# Designing a minibinder for EutN

The target is the bacterial ethanolamine utilization protein EutN.

Target sequence: MQIARIIGSAVSTAKDPKLTGFKLLVAQRATPDNQVYGDPFLVADTVGAGEGELVILVEGSSARETLKTANIPVDAVVIGILDSIEVNGELVFQKS

Starting binder: DDEDEVEEARRVMIEFAADLFRILSPHGELNEEDMEAFYRSFPRSISSAKPKLSDDKIKKAELAITIPSLKVKFKLSKELAEFFLKFVQ

Here is the predicted structure of the unmutated complex.
């Protein structure tokens, strides 16, 4: 499980039947205080995440199998959207 | 079997919370006190219900986890949230 920021969307061609019913987004790994790092990658969206949002990703076959997403040809699946994070009484992230 | 589904939902929610605590904690460590606080106040450590179903494309539920060192508000898909909340009833 990781956190990432959505930085864009991919055009759905709908030519791959395994991608039918899923939106593809472009994500970058992020810290809890919403700093992005590393290379962009494709994710499948299951929650209707939008550009600029901080999201929860699941990776690995067992977690994706539990969420019925194991056959999607992507590295990770968006399962949640973070609204706020407070650590030890300090607000480190809040979606405006 | 209802008991099996409730126990699976509890296990999956606990694993989700543990992973979330790990990635949000400094140094990537599970705090045993936070896990005990989570168990002790469960299900009240998970708050917020989905707003009344207005039939629309919006398929998300708001959840919050509140423990001594962490307060996290987030949205899940309706399906995942319904699964997680089976043990709240």
């Amino acid at each position: 499980m990781q956190i990432a920021r959505i930085i864009g969307s991919a055009v759905s061609t709908a030519k791959d039947p395994k991608l039918t019913g899923f939106k593809l987004l472009v994500a970058q790994r992020a810290t809890p205080d919403n700093q992005v790092y590393g290379d962009p990658f494709l994710v499948a969206d299951t929650v209707g995440a939008g550009e600029g949002e901080l999201v929860i990703l699941v990776e690995g076959s067992s977690a994706r199998e539990t969420l019925k997403t194991a056959n999607i040809p992507v590295d990770a699946v968006v399962i949640g959207i973070l609204d706020s994070i407070e650590v030890n009484g300090e607000l480190v992230f809040q979606k405006s | 079997d209802d008991e099996d589904e409730v126990e699976e939902a509890r296990r999956v929610m606990i694993e989700f919370a543990a992973d979330l605590f790990r990635i949000l904690s400094p140094h990537g460590e599970l705090n045993e006190e936070d896990m005990e606080a989570f168990y002790r106040s469960f299900p009240r450590s998970i708050s917020s219900a989905k707003p009344k179903l207005s039939d629309d494309k919006i398929k998300k539920a708001e959840l919050a986890i509140t423990i001594p060192s962490l307060k996290v508000k987030f949205k899940l898909s309706k399906e995942l949230a319904e699964f997680f909340l089976k043990f709240v009833q």

All structures here are computed, so every effect on binding is a prediction rather than a measurement.

## Arg44 to Glu and Ser69 to Gly

Problem: How does the starting binder fare with Arg44 to Glu and Ser69 to Gly?

Solution: The pair is computed to be unfavorable. Binder position 44, in helix 2, has no steady contact either way, and loop position 69 keeps its backbone hydrogen bond to target Asn88. Binder Lys60 stops packing on target Ile81. Glycine may loosen the loop, but neither replacement is tested alone.

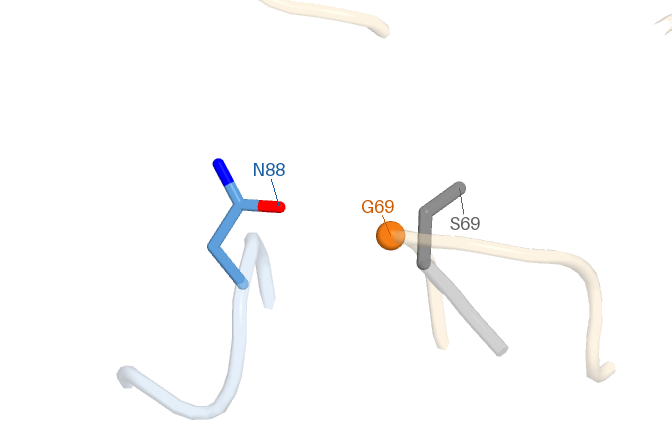
Ser69 to Gly beside Asn88, with the old side chain gray, the new orange and target residues blue. Only one of the repeated predictions is pictured each time, with dashes for its possible hydrogen bonds; some don't hold up in repeat predictions, and the text doesn't count them.

## Asp19 to Asn and Lys71 to Pro

Problem: What follows from Asp19 to Asn with Lys71 to Pro?

Solution: This candidate is computed to be strongly unfavorable, with no reliable binding arrangement. In the working design, helix 1's Asp19 rests on target Met1, and strand 2's Lys71 pairs backbones with target Glu86. Proline lacks a backbone NH and probably disrupts that pairing.

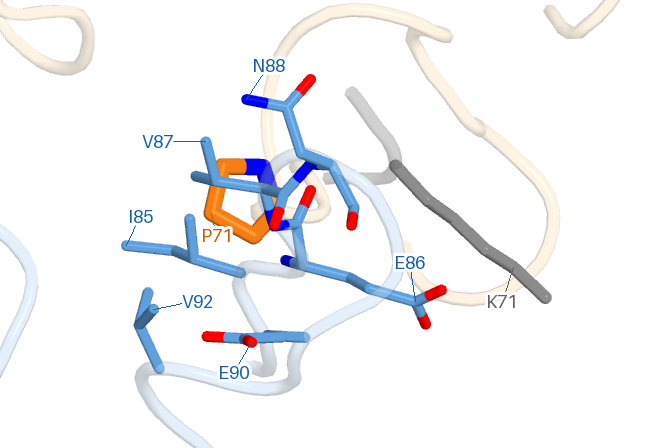
Lys71 to Pro, overlaid on the earlier pose near target Ile85, Glu86 and Val87.

## Ser69 to Tyr and Lys71 to Glu

Problem: What about Ser69 to Tyr with Lys71 to Glu?

Solution: The effect is computed to be very unfavorable, and the binder's placement becomes uncertain. The original residues bond to the backbones of target Asn88 and Glu86. Glutamate may repel Glu86, which the lysine packs against, and tyrosine may crowd the loop.

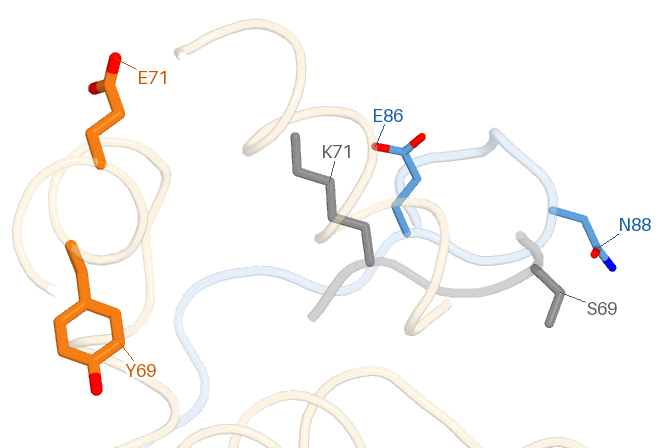
Ser69 to Tyr and Lys71 to Glu, overlaid on the earlier pose beside target Glu86 and Asn88.

## Leu70 to Lys and Lys75 to Leu

Problem: How does strand 2 respond to Leu70 to Lys and Lys75 to Leu?

Solution: These replacements are computed to be highly unfavorable, leaving no trustworthy complex. Binder Leu70 only grazes the target, whereas Lys75 bonds to target Ile81's backbone and forms a salt bridge with Asp83. Leucine cannot make that bridge, though Lys70 may share the blame.

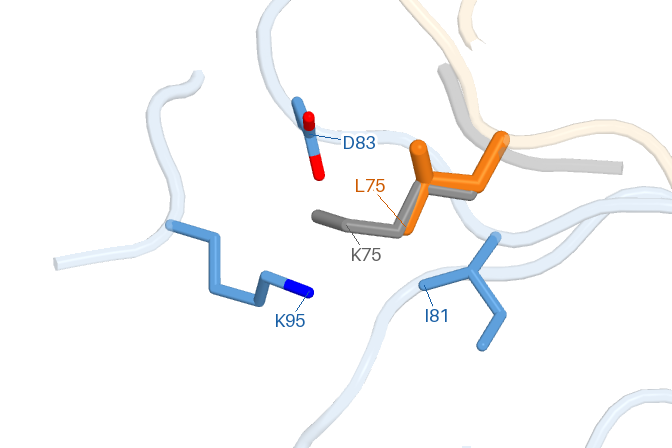
Lys75 to Leu near target Ile81, Asp83 and Lys95.

## Phe16 to Gly and Ser69 to Gln

Problem: What happens with Phe16 to Gly and Ser69 to Gln?

Solution: The outcome is computed to be strongly unfavorable, and docking is unresolved. Helix 1's Phe16 covers target Met1, Ile56 and Ile79. Glycine removes that hydrophobic cover and tends to destabilize helices. The role of binder Gln69, replacing the serine beside target Asn88, is unclear.

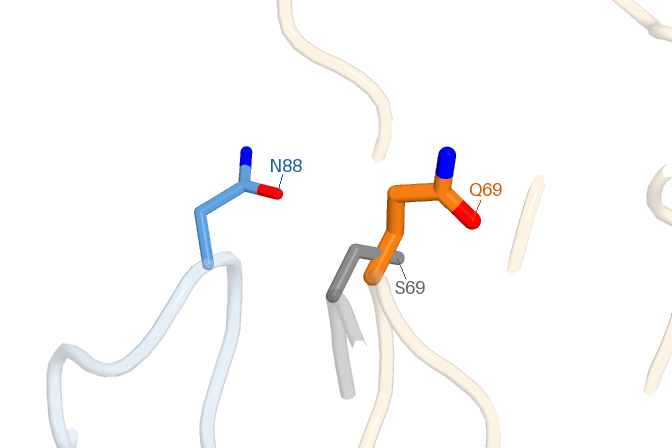
Ser69 to Gln beside target Asn88.

## Phe16 to Gly and Leu24 to Val

Problem: How does Phe16 to Gly fare alongside Leu24 to Val?

Solution: Together they are computed to be very unfavorable, giving no dependable placement. Besides losing its ring at 16, helix 1 trades Leu24, which packs on target Pro32 and Ile85, for a shorter residue less suited to helices.

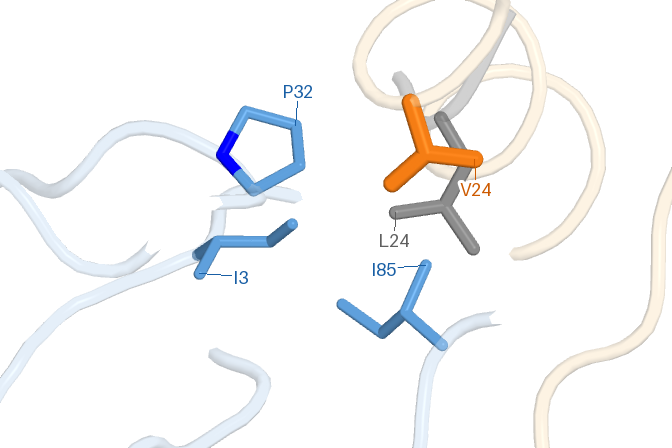
Leu24 to Val near target Ile3, Pro32 and Ile85.

## Phe16 to Ala and Val72 to Phe

Problem: What comes of Phe16 to Ala with Val72 to Phe?

Solution: This pairing is computed to be highly unfavorable, and the model cannot place it convincingly. Alanine suits helices, which suggests that the missing ring matters more than flexibility. However, strand 2's Val72 only brushes target Leu82 and Ser84, and phenylalanine might not fit there.

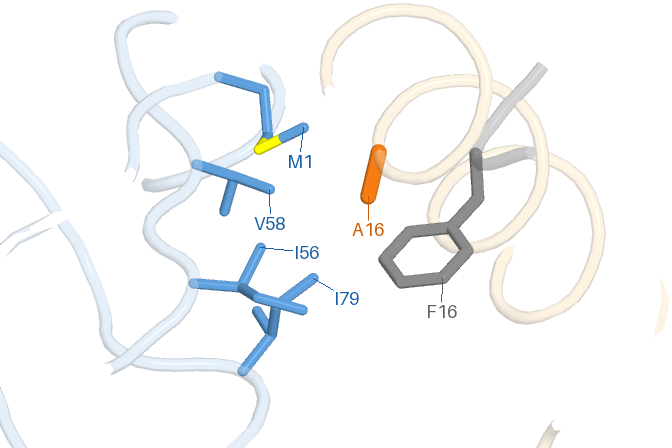
Phe16 to Ala near target Met1, Ile56, Val58 and Ile79.

## Ser69 to Tyr and Lys73 to Phe

Problem: What is the effect of Ser69 to Tyr with Lys73 to Phe?

Solution: It is computed to be strongly unfavorable, without a credible bound position. The original residues bond through their backbones, Ser69 to target Asn88 and Lys73 to Asp83 and Ser84. Aromatic rings may suit this polar edge poorly, but the contacts do not establish a cause.

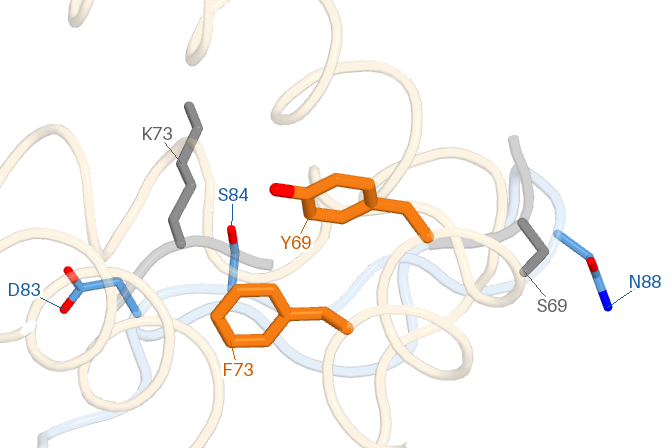
Lys73 to Phe and Ser69 to Tyr, overlaid on the earlier pose near target Asp83, Ser84 and Asn88.

## Leu20 to Phe and Ile23 to Leu

Problem: How does helix 1 respond to Leu20 to Phe and Ile23 to Leu?

Solution: The combination is computed to be favorable and becomes the working design. Leu23 covers target Met1, Gln2 and Ile3 as isoleucine did, and Phe20, like its predecessor, only skims the target in this model. Elsewhere, binder Ser77 gains a backbone bond to target Ile79, and binder Phe83 meets target Thr66. The replacements may seat the binder better.

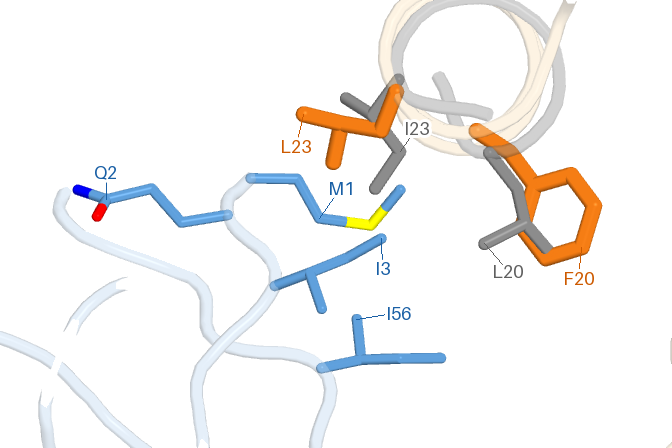
Ile23 to Leu and Leu20 to Phe near target Met1, Gln2, Ile3 and Ile56.

## His27 to Phe and Gly28 to Ala

Problem: What do His27 to Phe and Gly28 to Ala do?

Solution: They are computed to be favorable, and both join the working design. Neither original helix 1 residue has a steady contact. Now Phe27 packs on target Pro32, Asp33, Val87 and Val92, and Ala28 on Val87. Burying this largely hydrophobic patch apparently outweighs losing binder Pro26's contact with Val87 and binder Lys71's salt bridge to Glu86.

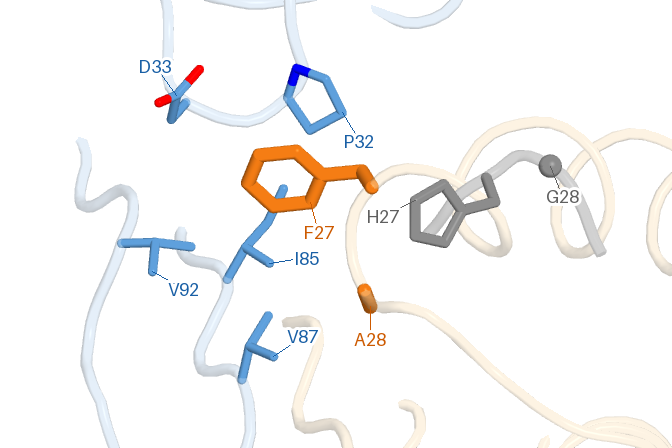
His27 to Phe and Gly28 to Ala near target Pro32, Asp33, Val87 and Val92, with the old binder overlaid on the new pose.

## Leu70 to Lys and Lys75 to Asp

Problem: How does Leu70 to Lys fare with Lys75 to Asp?

Solution: The candidate is computed to be very unfavorable, and its docking is uncertain. Aspartate would turn the attraction to target Asp83 into repulsion. Both candidates that replace binder Lys75 also carry Lys70, so losing the leucine could equally be responsible.

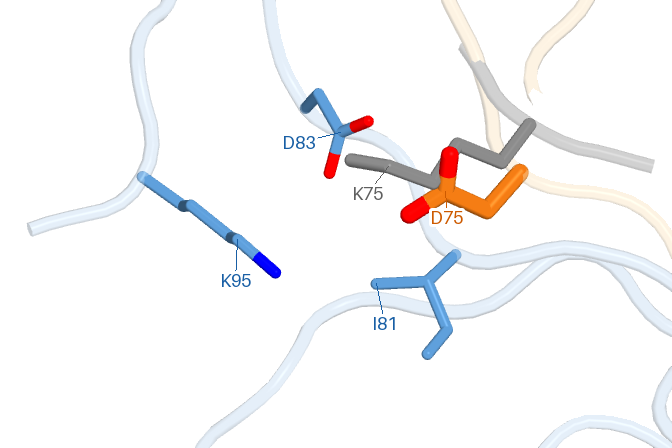
Lys75 to Asp near target Ile81, Asp83 and Lys95.

## Asp19 to Glu and Lys71 to Thr

Problem: What follows from Asp19 to Glu with Lys71 to Thr?

Solution: The result is computed to be highly unfavorable. The binder shifts, position 19 leaves target Met1, and position 71 loses its backbone bond to Glu86. Binder Arg11 and Val12 also release target Ser62. Why such modest replacements move the binder is unexplained.

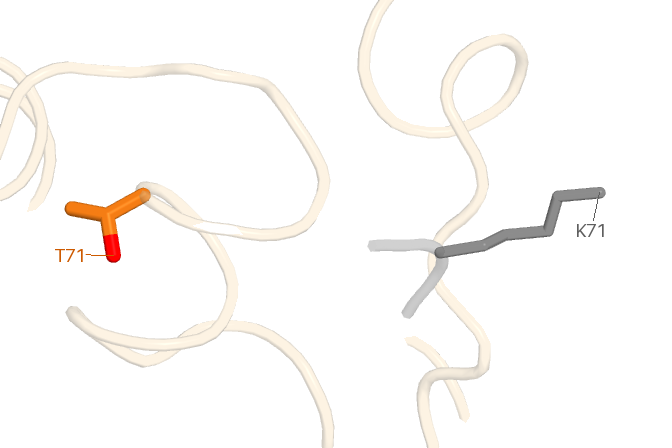
Lys71 to Thr, with the old binder overlaid on the new pose and no target residue close enough to draw.

## Leu23 to Ile and Ser69 to Gly

Problem: What happens with Leu23 to Ile and Ser69 to Gly?

Solution: This pair is computed to be strongly unfavorable. Both positions keep their contacts, but binder Val12, Glu15 and Lys60 lose theirs with target Ala63, Ser62's backbone and Ile81, respectively. The Lys60 loss accompanied Gly69 earlier too, making glycine a suspect.

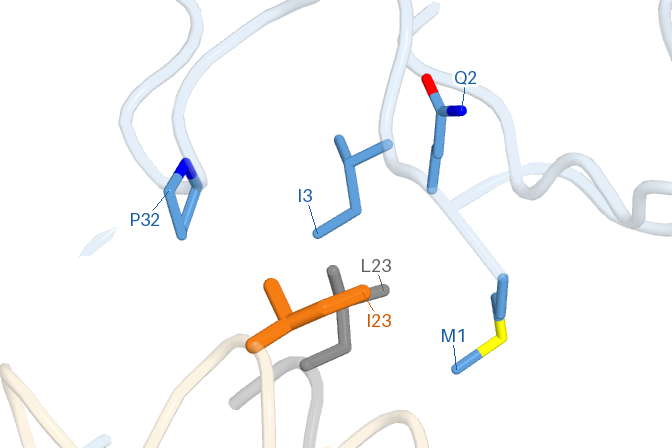
Leu23 to Ile near target Met1, Gln2, Ile3 and Pro32.

## Leu23 to Ile and Lys73 to Asp

Problem: And Leu23 to Ile with Lys73 to Asp?

Solution: The change is computed to be neutral, so the working design stays. Binder Ile23 lets go of target Gln2, while Asp73 preserves the strand pairing and adds a hydrogen bond to target Ser84. Position 73 apparently needs no positive charge.

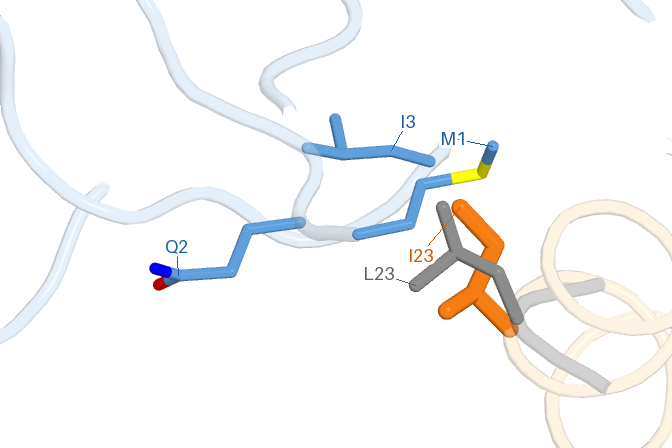
Leu23 to Ile near target Met1, Gln2 and Ile3.

## Lys73 to Glu and Ser77 to Asp

Problem: How does strand 2 take Lys73 to Glu and Ser77 to Asp?

Solution: These are computed to be about neutral and are not kept. Glu73 adds a hydrogen bond to target Ser84. Where serine made slight contact, Asp77 bonds to target Thr46 and packs on Leu67 and Ile79. Binder Arg11 loses its bond to target Ser62, perhaps offsetting the gains.

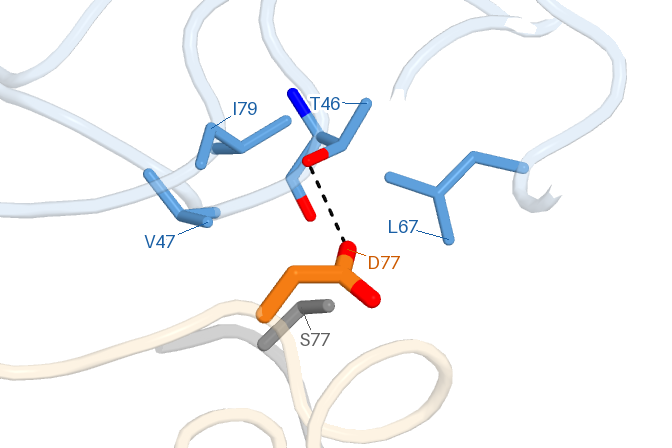
Ser77 to Asp near target Thr46, Val47, Leu67 and Ile79.

## Leu23 to Ile and Glu79 to His

Problem: What comes of Leu23 to Ile with Glu79 to His?

Solution: No clear change is computed, and neither is retained. In helix 3, His79 bonds to target Thr66's backbone and packs on Leu67, which glutamate only grazed. Binder Ile23 again loses target Gln2 yet seems tolerated, adding to the suspicion of Gly69.

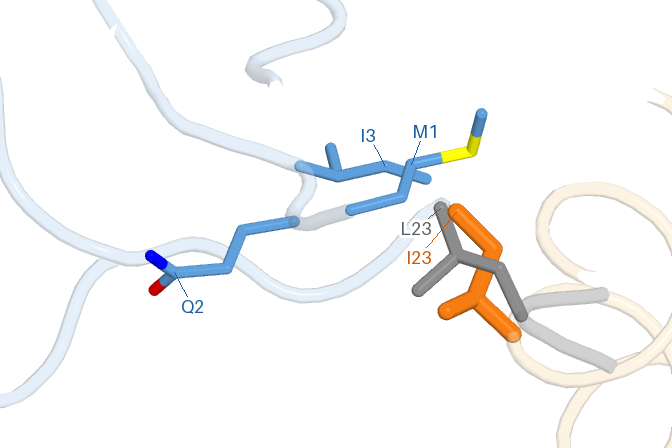
Leu23 to Ile beside target Met1, Gln2 and Ile3.

## Glu15 to Ala and Leu80 to Asp

Problem: What do Glu15 to Ala and Leu80 to Asp do?

Solution: They are computed to be very unfavorable. Alanine forfeits helix 1's hydrogen bonds to target Ser62, and binder Arg11 and Val12 also detach. Helix 3's Leu80 packs on target Ala63 and Ile79, whereas aspartate hardly reaches Ile79 and would be costly to bury. Either loss could matter.

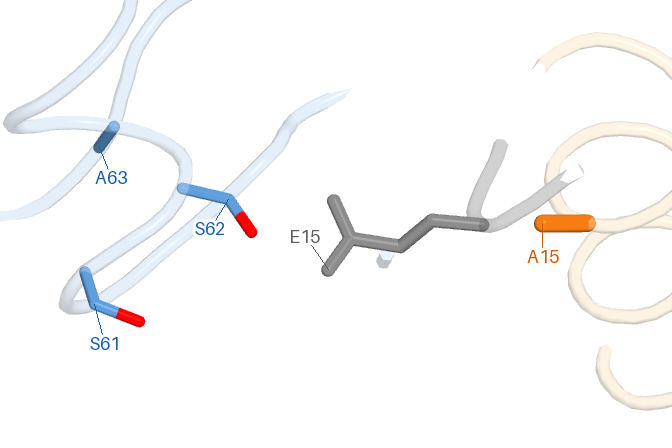
Glu15 to Ala near target Ser61, Ser62 and Ala63.

## Phe27 to Leu and Lys71 to Tyr

Problem: How do Phe27 to Leu and Lys71 to Tyr fare?

Solution: The net effect is computed to be neutral, leaving the working design unchanged. Leu27 keeps target Pro32 and Val87, trading Asp33 and Val92 for Ile85, while binder Ala28 loses Val87. Tyr71 retains the backbone bond to target Glu86 and packs against it, so lysine appears dispensable there.

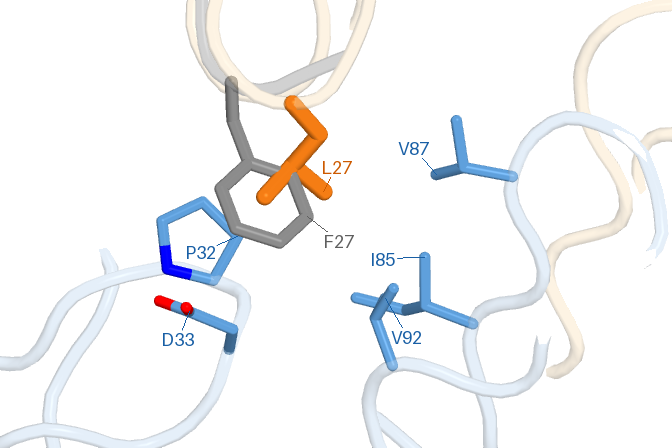
Phe27 to Leu near target Pro32, Asp33, Ile85, Val87 and Val92.

## What EutN wants from a binder

The best design carries Leu20 to Phe, Ile23 to Leu, His27 to Phe and Gly28 to Ala. It is computed to be far more favorable than the start, with a confidently modeled interface.

Final binder: DDEDEVEEARRVMIEFAADFFRLLSPFAELNEEDMEAFYRSFPRSISSAKPKLSDDKIKKAELAITIPSLKVKFKLSKELAEFFLKFVQ

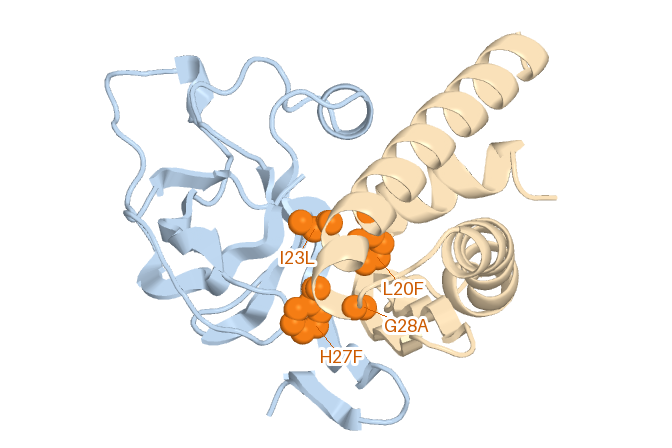
The final complex, with the target pale blue, the binder pale orange and changed side chains as orange spheres.

The predictions favor a hydrophobic face on binder helix 1. Phe16 covers target Met1 and Ile79, Phe20 reaches Met1, Ile56 and Leu82 in the final model, and leucine or isoleucine at 23 meets Ile3. Phenylalanine or leucine at 27, beside Ala28, covers the Pro32 and Val87 patch. Binder Arg11 and Glu15 add hydrogen bonds to target Ser62, and Leu80 supplies nonpolar packing on Ala63 and Ile79.

They also favor backbone pairing of binder positions 69 to 75 with target Ile81 to Asn88, with Lys75 facing Asp83. Position 73 accepts either charge, and 71 accepts lysine or tyrosine.

Since replacements come in pairs, the warnings are inferences. The predictions argue against shrinking binder Phe16, charging Leu70 or Leu80, removing the polar groups of Glu15 or Lys75, replacing Asp19 or Ser69, and putting proline, glutamate or threonine at 71.